Editing an antibody against HypC

The target is HypC from Planctomycetota, a protein that helps hydrogenase enzymes mature. The sequence used here may represent a single domain of it.

Target sequence: MCLGVPGQVVEWLDRDPVFGRASIEFEGVRRVCHMACVPHAEVGEYVVVHAGIAISLIDSAEAQRLLDELRTLGLDDELPSTGDENRLDTASGELSP

The binder is an antibody Fv, and its starting sequence is: VH: EVHLLESGGNLVQPGGSLRLSCAASGFTSDISLMSWVRQAPGKGLEWVSGVSLLTGSTDYADAVKGRFTITRDNSKNTLYLQMNSLRAEDTAIYYCAKTELGDGDQLRESWGQGTLVTVSS VL: DIQMTQSPSSLSASVGDRVTITCQASQDIITTLAWYQQKPGKAPELRIYDASTLQTGVPSRFSGSGSGTDFTFTISSLQPEDIATYYCQQRYGYPYTFGPGTKVDIK

Co-folded model of the target and the binder:
Amino acid sequence: MCLGVPGQVVEWLDRDPVFGRASIEFEGVRRVCHMACVPHAEVGEYVVVHAGIAISLIDSAEAQRLLDELRTLGLDDELPSTGDENRLDTASGELSP
Amino acid sequence: EVHLLESGGNLVQPGGSLRLSCAASGFTSDISLMSWVRQAPGKGLEWVSGVSLLTGSTDYADAVKGRFTITRDNSKNTLYLQMNSLRAEDTAIYYCAKTELGDGDQLRESWGQGTLVTVSS
Amino acid sequence: DIQMTQSPSSLSASVGDRVTITCQASQDIITTLAWYQQKPGKAPELRIYDASTLQTGVPSRFSGSGSGTDFTFTISSLQPEDIATYYCQQRYGYPYTFGPGTKVDIK
Repeated sequence: MCLGVPGQVVEWLDRDPVFGRASIEFEGVRRVCHMACVPHAEVGEYVVVHAGIAISLIDSAEAQRLLDELRTLGLDDELPSTGDENRLDTASGELSP
Repeated sequence: EVHLLESGGNLVQPGGSLRLSCAASGFTSDISLMSWVRQAPGKGLEWVSGVSLLTGSTDYADAVKGRFTITRDNSKNTLYLQMNSLRAEDTAIYYCAKTELGDGDQLRESWGQGTLVTVSS
Repeated sequence: DIQMTQSPSSLSASVGDRVTITCQASQDIITTLAWYQQKPGKAPELRIYDASTLQTGVPSRFSGSGSGTDFTFTISSLQPEDIATYYCQQRYGYPYTFGPGTKVDIK
């Protein structure tokens, strides 16, 4: 399942090309995500996140469309929430197939 | 644990070629880097090349760009370094290293014992 | 490329001494800096990454600090097994680059 959650890059914490991490905002909730697939992302840009890994850059319109699709399909529970400590923030680096 | 074994180091004349191998065994993580790092006799460490196992992205130190090629064979869990147009200044111990993102977002890094490349006329 | 410098190039200290090594980057690298220990005749070993995070199993006498361009590695109480050459490495951008190393000996 290739489901991704759109978010906005807020702050780079570490820019290592392989192990780099950034704080990503998902509708007001911030989580740390791995950025190896999007090493050139800049603060303010939008990414799709799956299993704690930012997998691609998207523009703001596509981010909104994807968010709307998640809501329409009843998949809002894929969005990070306050207190969700182990889903998108610090994934061990395993990529779910 | 990850174990790394380099091979292929040899004496070679300037302008020659060699291929180094690094056989990896043990557990591997999706977010990981395999690298070649060299150390000339009595000198410091120099990162030579690396490949991201997640993205396949590679890069090289300026001194070897265009002459060295890093590749991997996932079916054999083996990293290669093809070295062409060798020069005396490429003489070094070549280490293979693997850096992995482990549980709790902690890095682990393993090194092989190194293989000696001597470029001499 | 990002150039790294280290100071001092070598030092001698007594067992129990506090040892401090500094490292400077040619540009802002945030905290994307690792410290390696290489004992004589051995492969290097990662000790600290992300400027201050100790790798699992590293003794608490080792520490790192700094951000931006200036970084510090400290051994709070030097032990005989700490005889080694220490290297910083920036991991902010390719190609990764090491500092020139600091040789630490016991007097």

Binder residues carry H: for the heavy chain or L: for the light chain, and residues without a prefix belong to the target. Numbering runs sequentially along each chain, not by an antibody scheme. Every structure and every change in binding here is computed, and none is measured.

The site is a loop running from R15 to F19, flanked by strand residues D14 and R21, together with H34 and I53 on strands and A36 and C37 on another loop. At the start, the heavy chain sets mostly nonpolar side chains against V18, F19 and their neighbours, while the light chain faces D14 through P17. Each mutant is compared with the working design, meaning the best one so far.

Up, down or flat: where does predicted binding go after H:D30I and H:E109V together?

Result: Up. In CDR-H1, H:D30 only grazes L95 in the target's C-terminal tail, whereas isoleucine rests against it. Position H:109, in CDR-H3, has no lasting contact as either glutamate or valine. Elsewhere, H:F27 gains contact with E94, H:L54 with I53 and L:Y96 with D16. A nonpolar neighbour plausibly suits L95, and shedding negative charge may help against an acidic target, but neither edit can be credited alone. Both enter the working design.

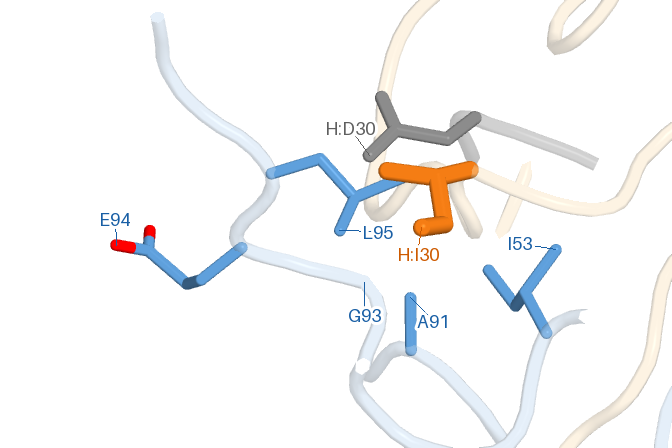
H:D30I near target I53, E94 and L95, with the old side chain in gray, the new one in orange and target residues in blue. Only one of the repeated predictions is pictured each time, with dashes for its possible hydrogen bonds; the description keeps to bonds found in a majority of the models.

Might L:R91H make this antibody a weaker binder?

Result: Yes, a weaker binder by prediction. L:R91, in CDR-L3, forms a salt bridge with D16. Histidine still touches D16 and hydrogen bonds to it, but it is shorter and mostly uncharged, which suggests that a hydrogen bond is a poor substitute for the charge pair. L:Y96 also loses its packing against D16, and the contacts of H:F27 with E94 and L:D50 with R21 disappear. Arginine stays.

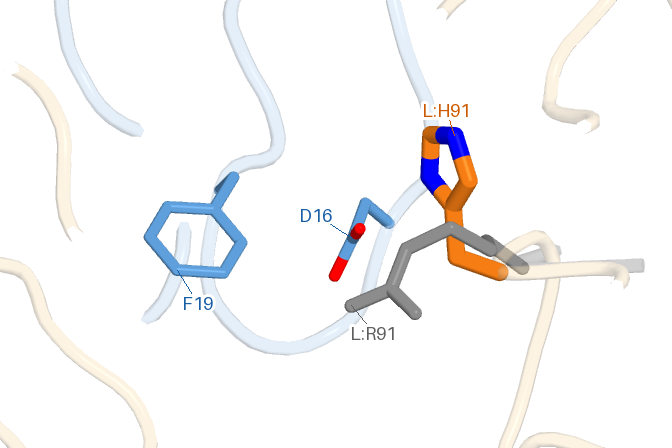
L:R91H beside target D16 and F19.

Does the pair H:D105W and L:Y92K strengthen binding?

Result: No, modelled binding gets weaker. H:D105, in CDR-H3, only brushes H34 in the working design, while tryptophan spreads across R21, V32, H34 and L88. In CDR-L3, position L:92 lies against R15 as either tyrosine or lysine. Lysine brings a positive charge next to that arginine, which may be costly, though the tryptophan could also be responsible. Touching more of the target does not guarantee a better design, and both edits are dropped.

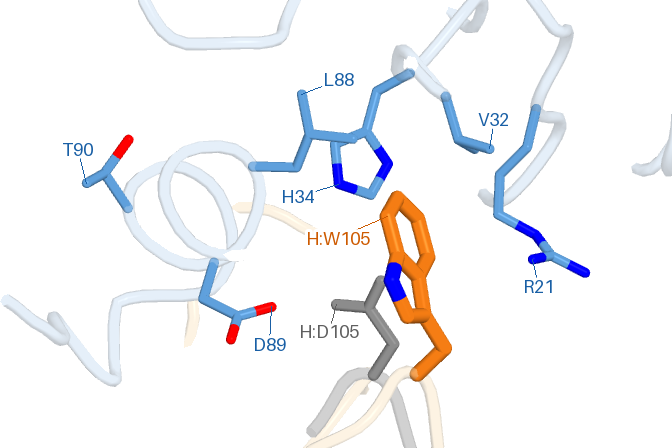
H:D105W among target R21, V32, H34 and L88.

How would you characterise the effect of H:G104S?

Result: Neutral, with predicted binding essentially unaltered. Neither glycine nor serine at this CDR-H3 position keeps in contact with the target, so the added hydroxyl has no partner there. The H:F27 contact with E94 and the L:D50 salt bridge with R21 both lapse, a hint that they matter little. The working design keeps glycine.

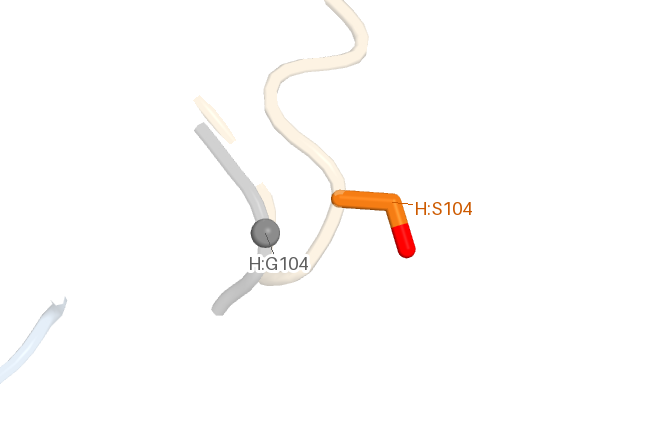
H:G104S, with no target residue near enough to be drawn.

What is the verdict on H:F27L?

Result: Neutral in the prediction. H:F27, in CDR-H1, leans on E94 in the tail, and the smaller leucine scarcely reaches it. An aromatic ring against a charged, probably mobile residue may be worth little to begin with. The edit is not carried forward.

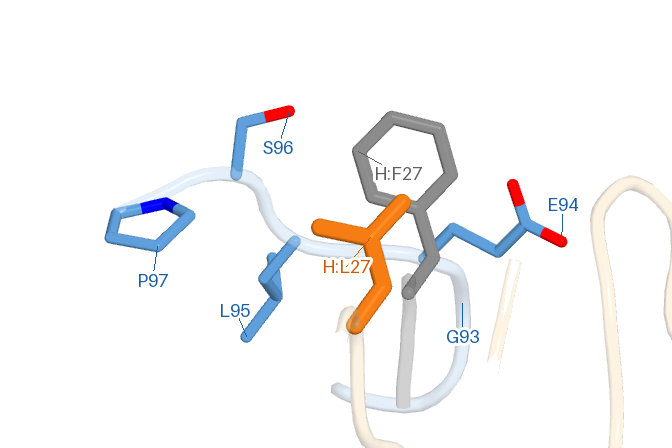
H:F27L beside the target's tail, from G93 to P97.

After L:T31D, is binding up, down or flat?

Result: Down, as computed. L:T31, in CDR-L1, has no persistent target contact, and aspartate makes only a glancing one with L13. The contacts do not explain the loss. One possibility is that another negative charge is unwelcome near a stretch of target containing D14 and D16. Threonine stays.

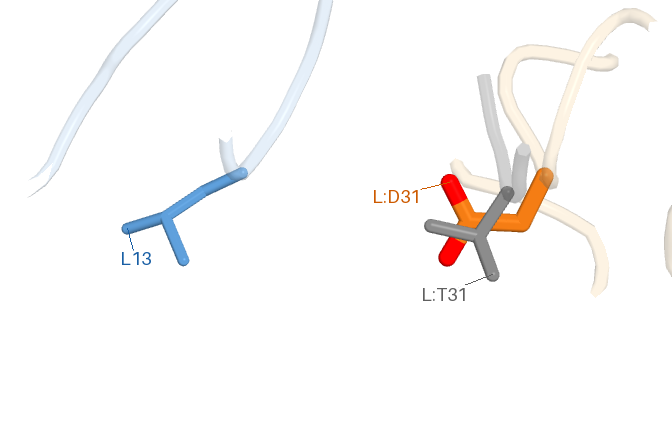
L:T31D near target L13.

Could you tell me whether H:I30V weakens binding?

Result: Not weaker, just about equivalent in the model. Valine is one carbon smaller than isoleucine and still lies against L95, so either branched nonpolar side chain appears to serve. The H:F27 contact with E94 and the L:D50 bridge to R21 again vanish at no evident cost. Isoleucine remains in the working design.

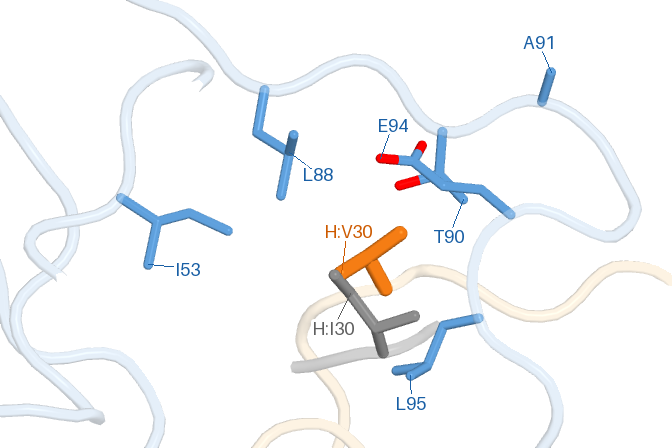
H:I30V near target I53, L88, A91 and L95.

Does H:F27H strengthen the antibody's hold on the target?

Result: No, predicted binding stays about the same. Histidine keeps a ring at this position but is more polar, and it makes no steady contact where phenylalanine meets E94. H:I30 also lets go of L95, and L:D50 of R21. With phenylalanine, leucine and histidine all comparable, this position seems to contribute little. The edit is set aside.

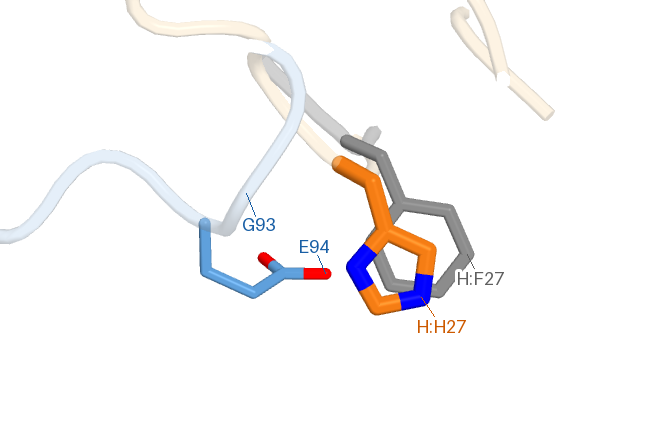
H:F27H near target G93 and E94.

How would you describe the effect of L:I30S?

Result: Favourable, as predicted binding improves. In the working design this CDR-L1 isoleucine only skims R15, and serine has no regular contact at all. The gains appear in CDR-L3, where L:Y94 now meets V18 and L:Y96 hydrogen bonds to the V18 backbone, while the L:D50 bridge to R21 is lost. Perhaps replacing a poorly buried hydrophobic group with a small polar one lets the target loop settle closer to CDR-L3. L:I30S joins the working design.

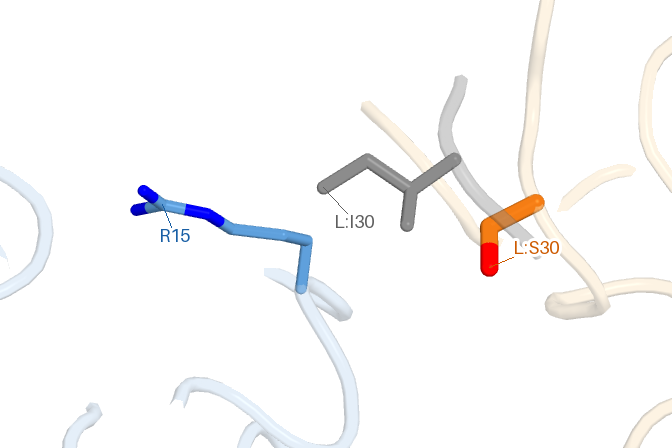
L:I30S near target R15.

And the verdict on H:S52R combined with L:Y96N?

Result: Strongly detrimental in the prediction. Before the edits, H:S52 in CDR-H2 sits against V18, and L:Y96 in CDR-L3 covers D16 and P17 while hydrogen bonding to D16 and the V18 backbone. Afterwards the complex cannot be modelled with confidence, so no new contacts can be described. Arginine may crowd V18, and asparagine may be too short to replace tyrosine, but this mutant cannot separate the two. Neither is kept.

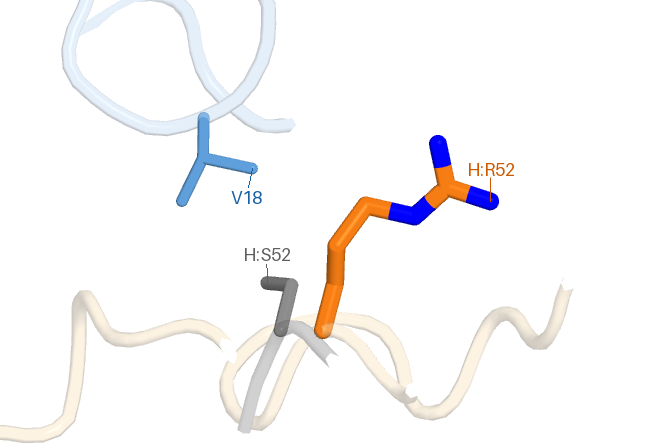
H:S52R beside target V18.

Up, down or flat for L:Y96L on its own?

Result: Far down, by prediction. Leucine keeps the contact with P17 but loses the packing against D16 and the hydrogen bonds to D16 and the V18 backbone. L:Y94 also comes away from V18. Nonpolar bulk alone is evidently not enough, and the likely reason is that tyrosine offers both a flat ring for the proline and a hydroxyl for polar partners. Tyrosine stays.

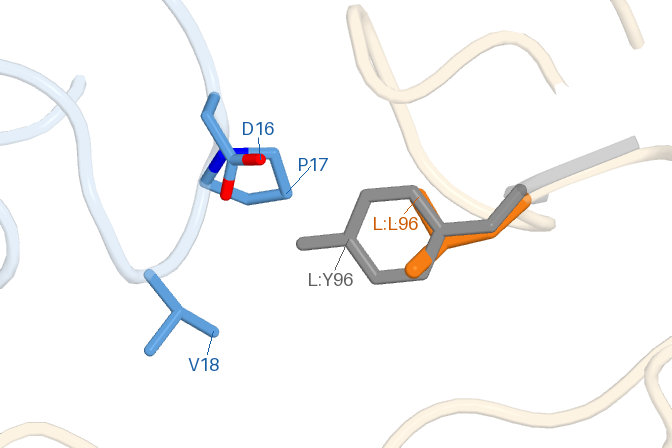
L:Y96L beside target D16, P17 and V18.

Would H:S32Y together with L:T32K give a weaker binder?

Result: Yes, a much weaker one is predicted. In CDR-H1, position H:32 lies at the fringe of V18 and F19 as either serine or tyrosine. In CDR-L1, L:T32 lightly touches D14, R15 and D16, while lysine forms salt bridges with D14 and D16. That looks attractive, but H:L33 loses F19, L:Y92 loses R15 and L:Y94 loses P17. One or both larger side chains may push the target loop out of its seat, at a cost the new charge pairs do not repay. Both edits are discarded.

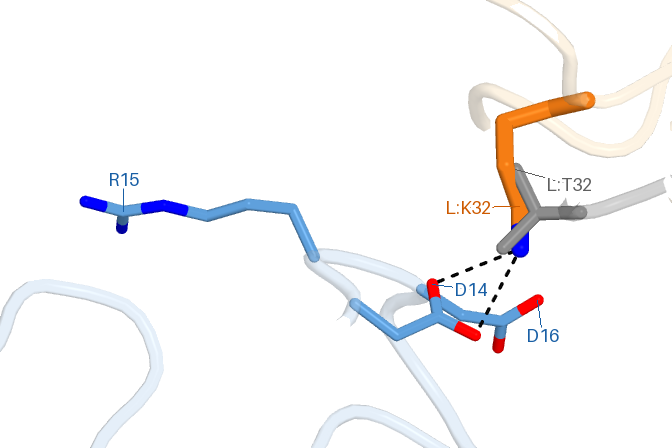
L:T32K beside target D14, R15 and D16.

Does H:D105E strengthen binding?

Result: No, computed binding is roughly unchanged. Glutamate keeps the negative charge and adds a methylene, yet it brushes H34 as lightly as aspartate does. The extra reach finds no new partner, and the working design retains aspartate.

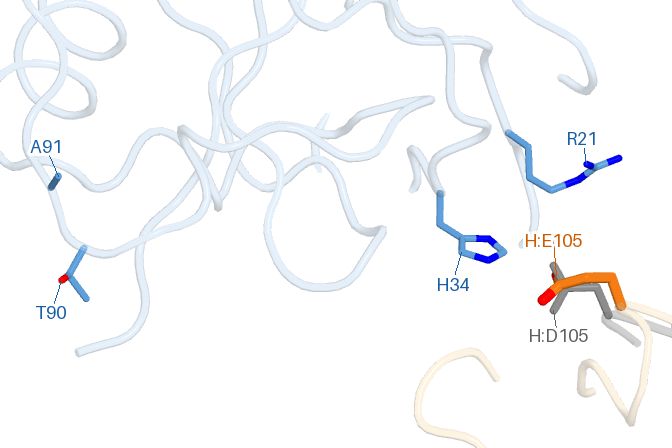
H:D105E near target R21, H34, T90 and A91.

How should we characterise L:R91A?

Result: Very unfavourable, as predicted binding suffers heavily. Alanine gives up the salt bridge and hardly reaches D16. The antibody shifts on the target, H:L107 loses F19, L:Y92 loses R15, and L:D50 moves away from the like-charged D14. Histidine, which retains a hydrogen bond, gave a milder setback, so the long, charged arginine probably both binds D16 and helps position the interface. It stays.

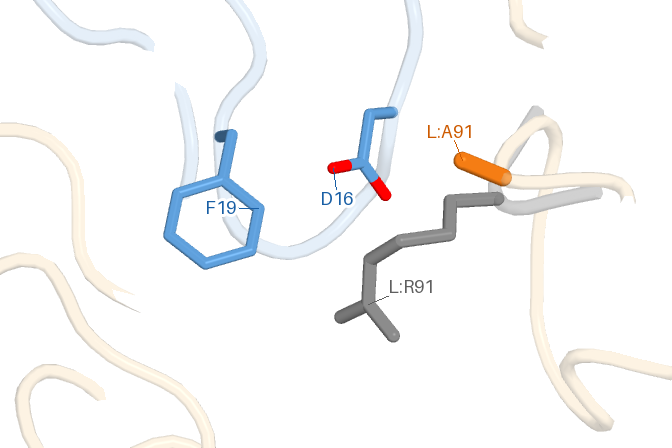
L:R91A beside target D16 and F19.

What is the verdict on H:S52N?

Result: Beneficial, according to the prediction. Asparagine preserves serine's contact with V18 and adds a hydrogen bond to the backbone of A36. Its amide seems just long enough to link the two target loops. The improvement comes even though H:T55 loses its contact with A36, L:Y94 its contact with V18, and L:Y96 its bond to the V18 backbone, so those are apparently dispensable. H:S52N enters the working design.

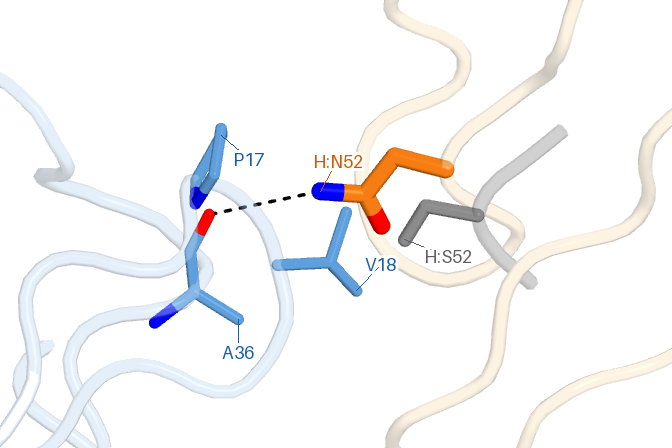
H:S52N among target P17, V18 and A36.

Is binding up, down or flat after H:N52H?

Result: Sharply down in the model. Histidine touches V18 and A36, but hydrogen bonds to the backbone of V18 instead of A36. H:I31 picks up A91 in the tail, and L:Y96 gains packing and a backbone hydrogen bond with V18. Meanwhile H:I31 loses V18 and H:L33 loses F19. The ring may be too bulky for this gap, disturbing nonpolar contacts that matter more than the new ones. Asparagine stays.

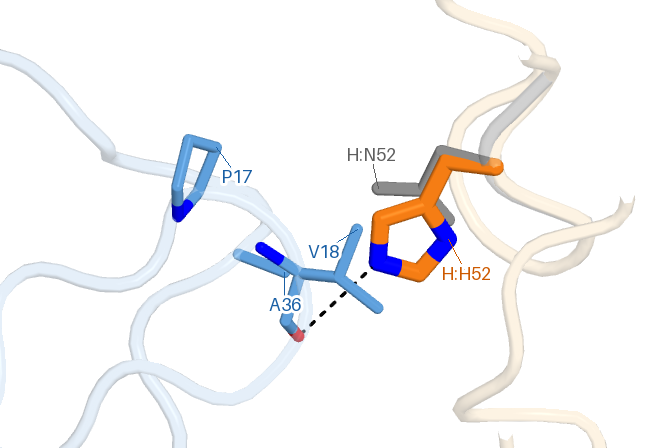
H:N52H near target P17, V18 and A36, with the old binder superimposed on the new arrangement.

The best design overall carries H:D30I, H:S52N, H:E109V and L:I30S. It is predicted to bind far better than the starting antibody, and its interface is modelled with confidence.

Final sequence: VH: EVHLLESGGNLVQPGGSLRLSCAASGFTSIISLMSWVRQAPGKGLEWVSGVNLLTGSTDYADAVKGRFTITRDNSKNTLYLQMNSLRAEDTAIYYCAKTELGDGDQLRVSWGQGTLVTVSS VL: DIQMTQSPSSLSASVGDRVTITCQASQDISTTLAWYQQKPGKAPELRIYDASTLQTGVPSRFSGSGSGTDFTFTISSLQPEDIATYYCQQRYGYPYTFGPGTKVDIK

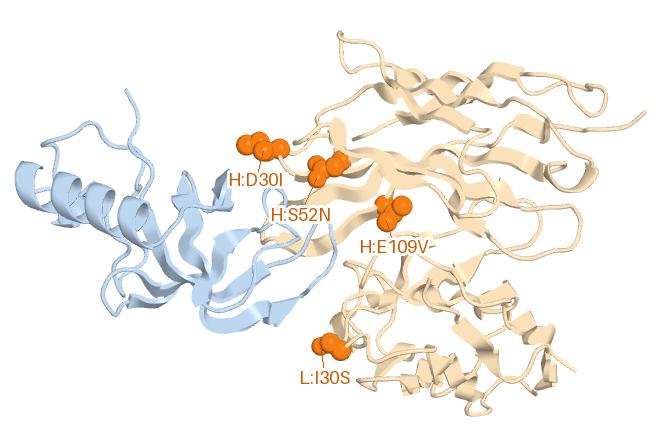
The whole final complex, with the target in pale blue, the binder in pale orange and the side chains that differ from the start as orange spheres.

So what does this target want from a binder? The predictions favour a close grip on the loop from R15 to F19. On the light chain, that means a long, positive arginine at L:91 for D16 and a tyrosine at L:96 that both covers P17 and hydrogen bonds to D16. L:Y92 and L:Y94 lie alongside, against R15 and P17.

On the heavy chain, H:I31, H:L33, H:T99, H:L101 and H:L107 surround F19 with largely nonpolar surface, and H:L54 and H:T55 meet C37, although none of these is tested by an edit. At H:52 the predictions favour a compact amide that reaches the A36 backbone. At the edges, they prefer serine to isoleucine at L:30, accept isoleucine or valine at H:30 and either acid at H:105, and are indifferent to the changes tried at H:27 and H:104.

They argue against shortening L:R91, replacing L:Y96 with plain hydrophobic bulk, placing an acid at L:31 or fitting a histidine ring at H:52. Be wary, too, of larger side chains that win new contacts while loosening the hold on P17 and F19.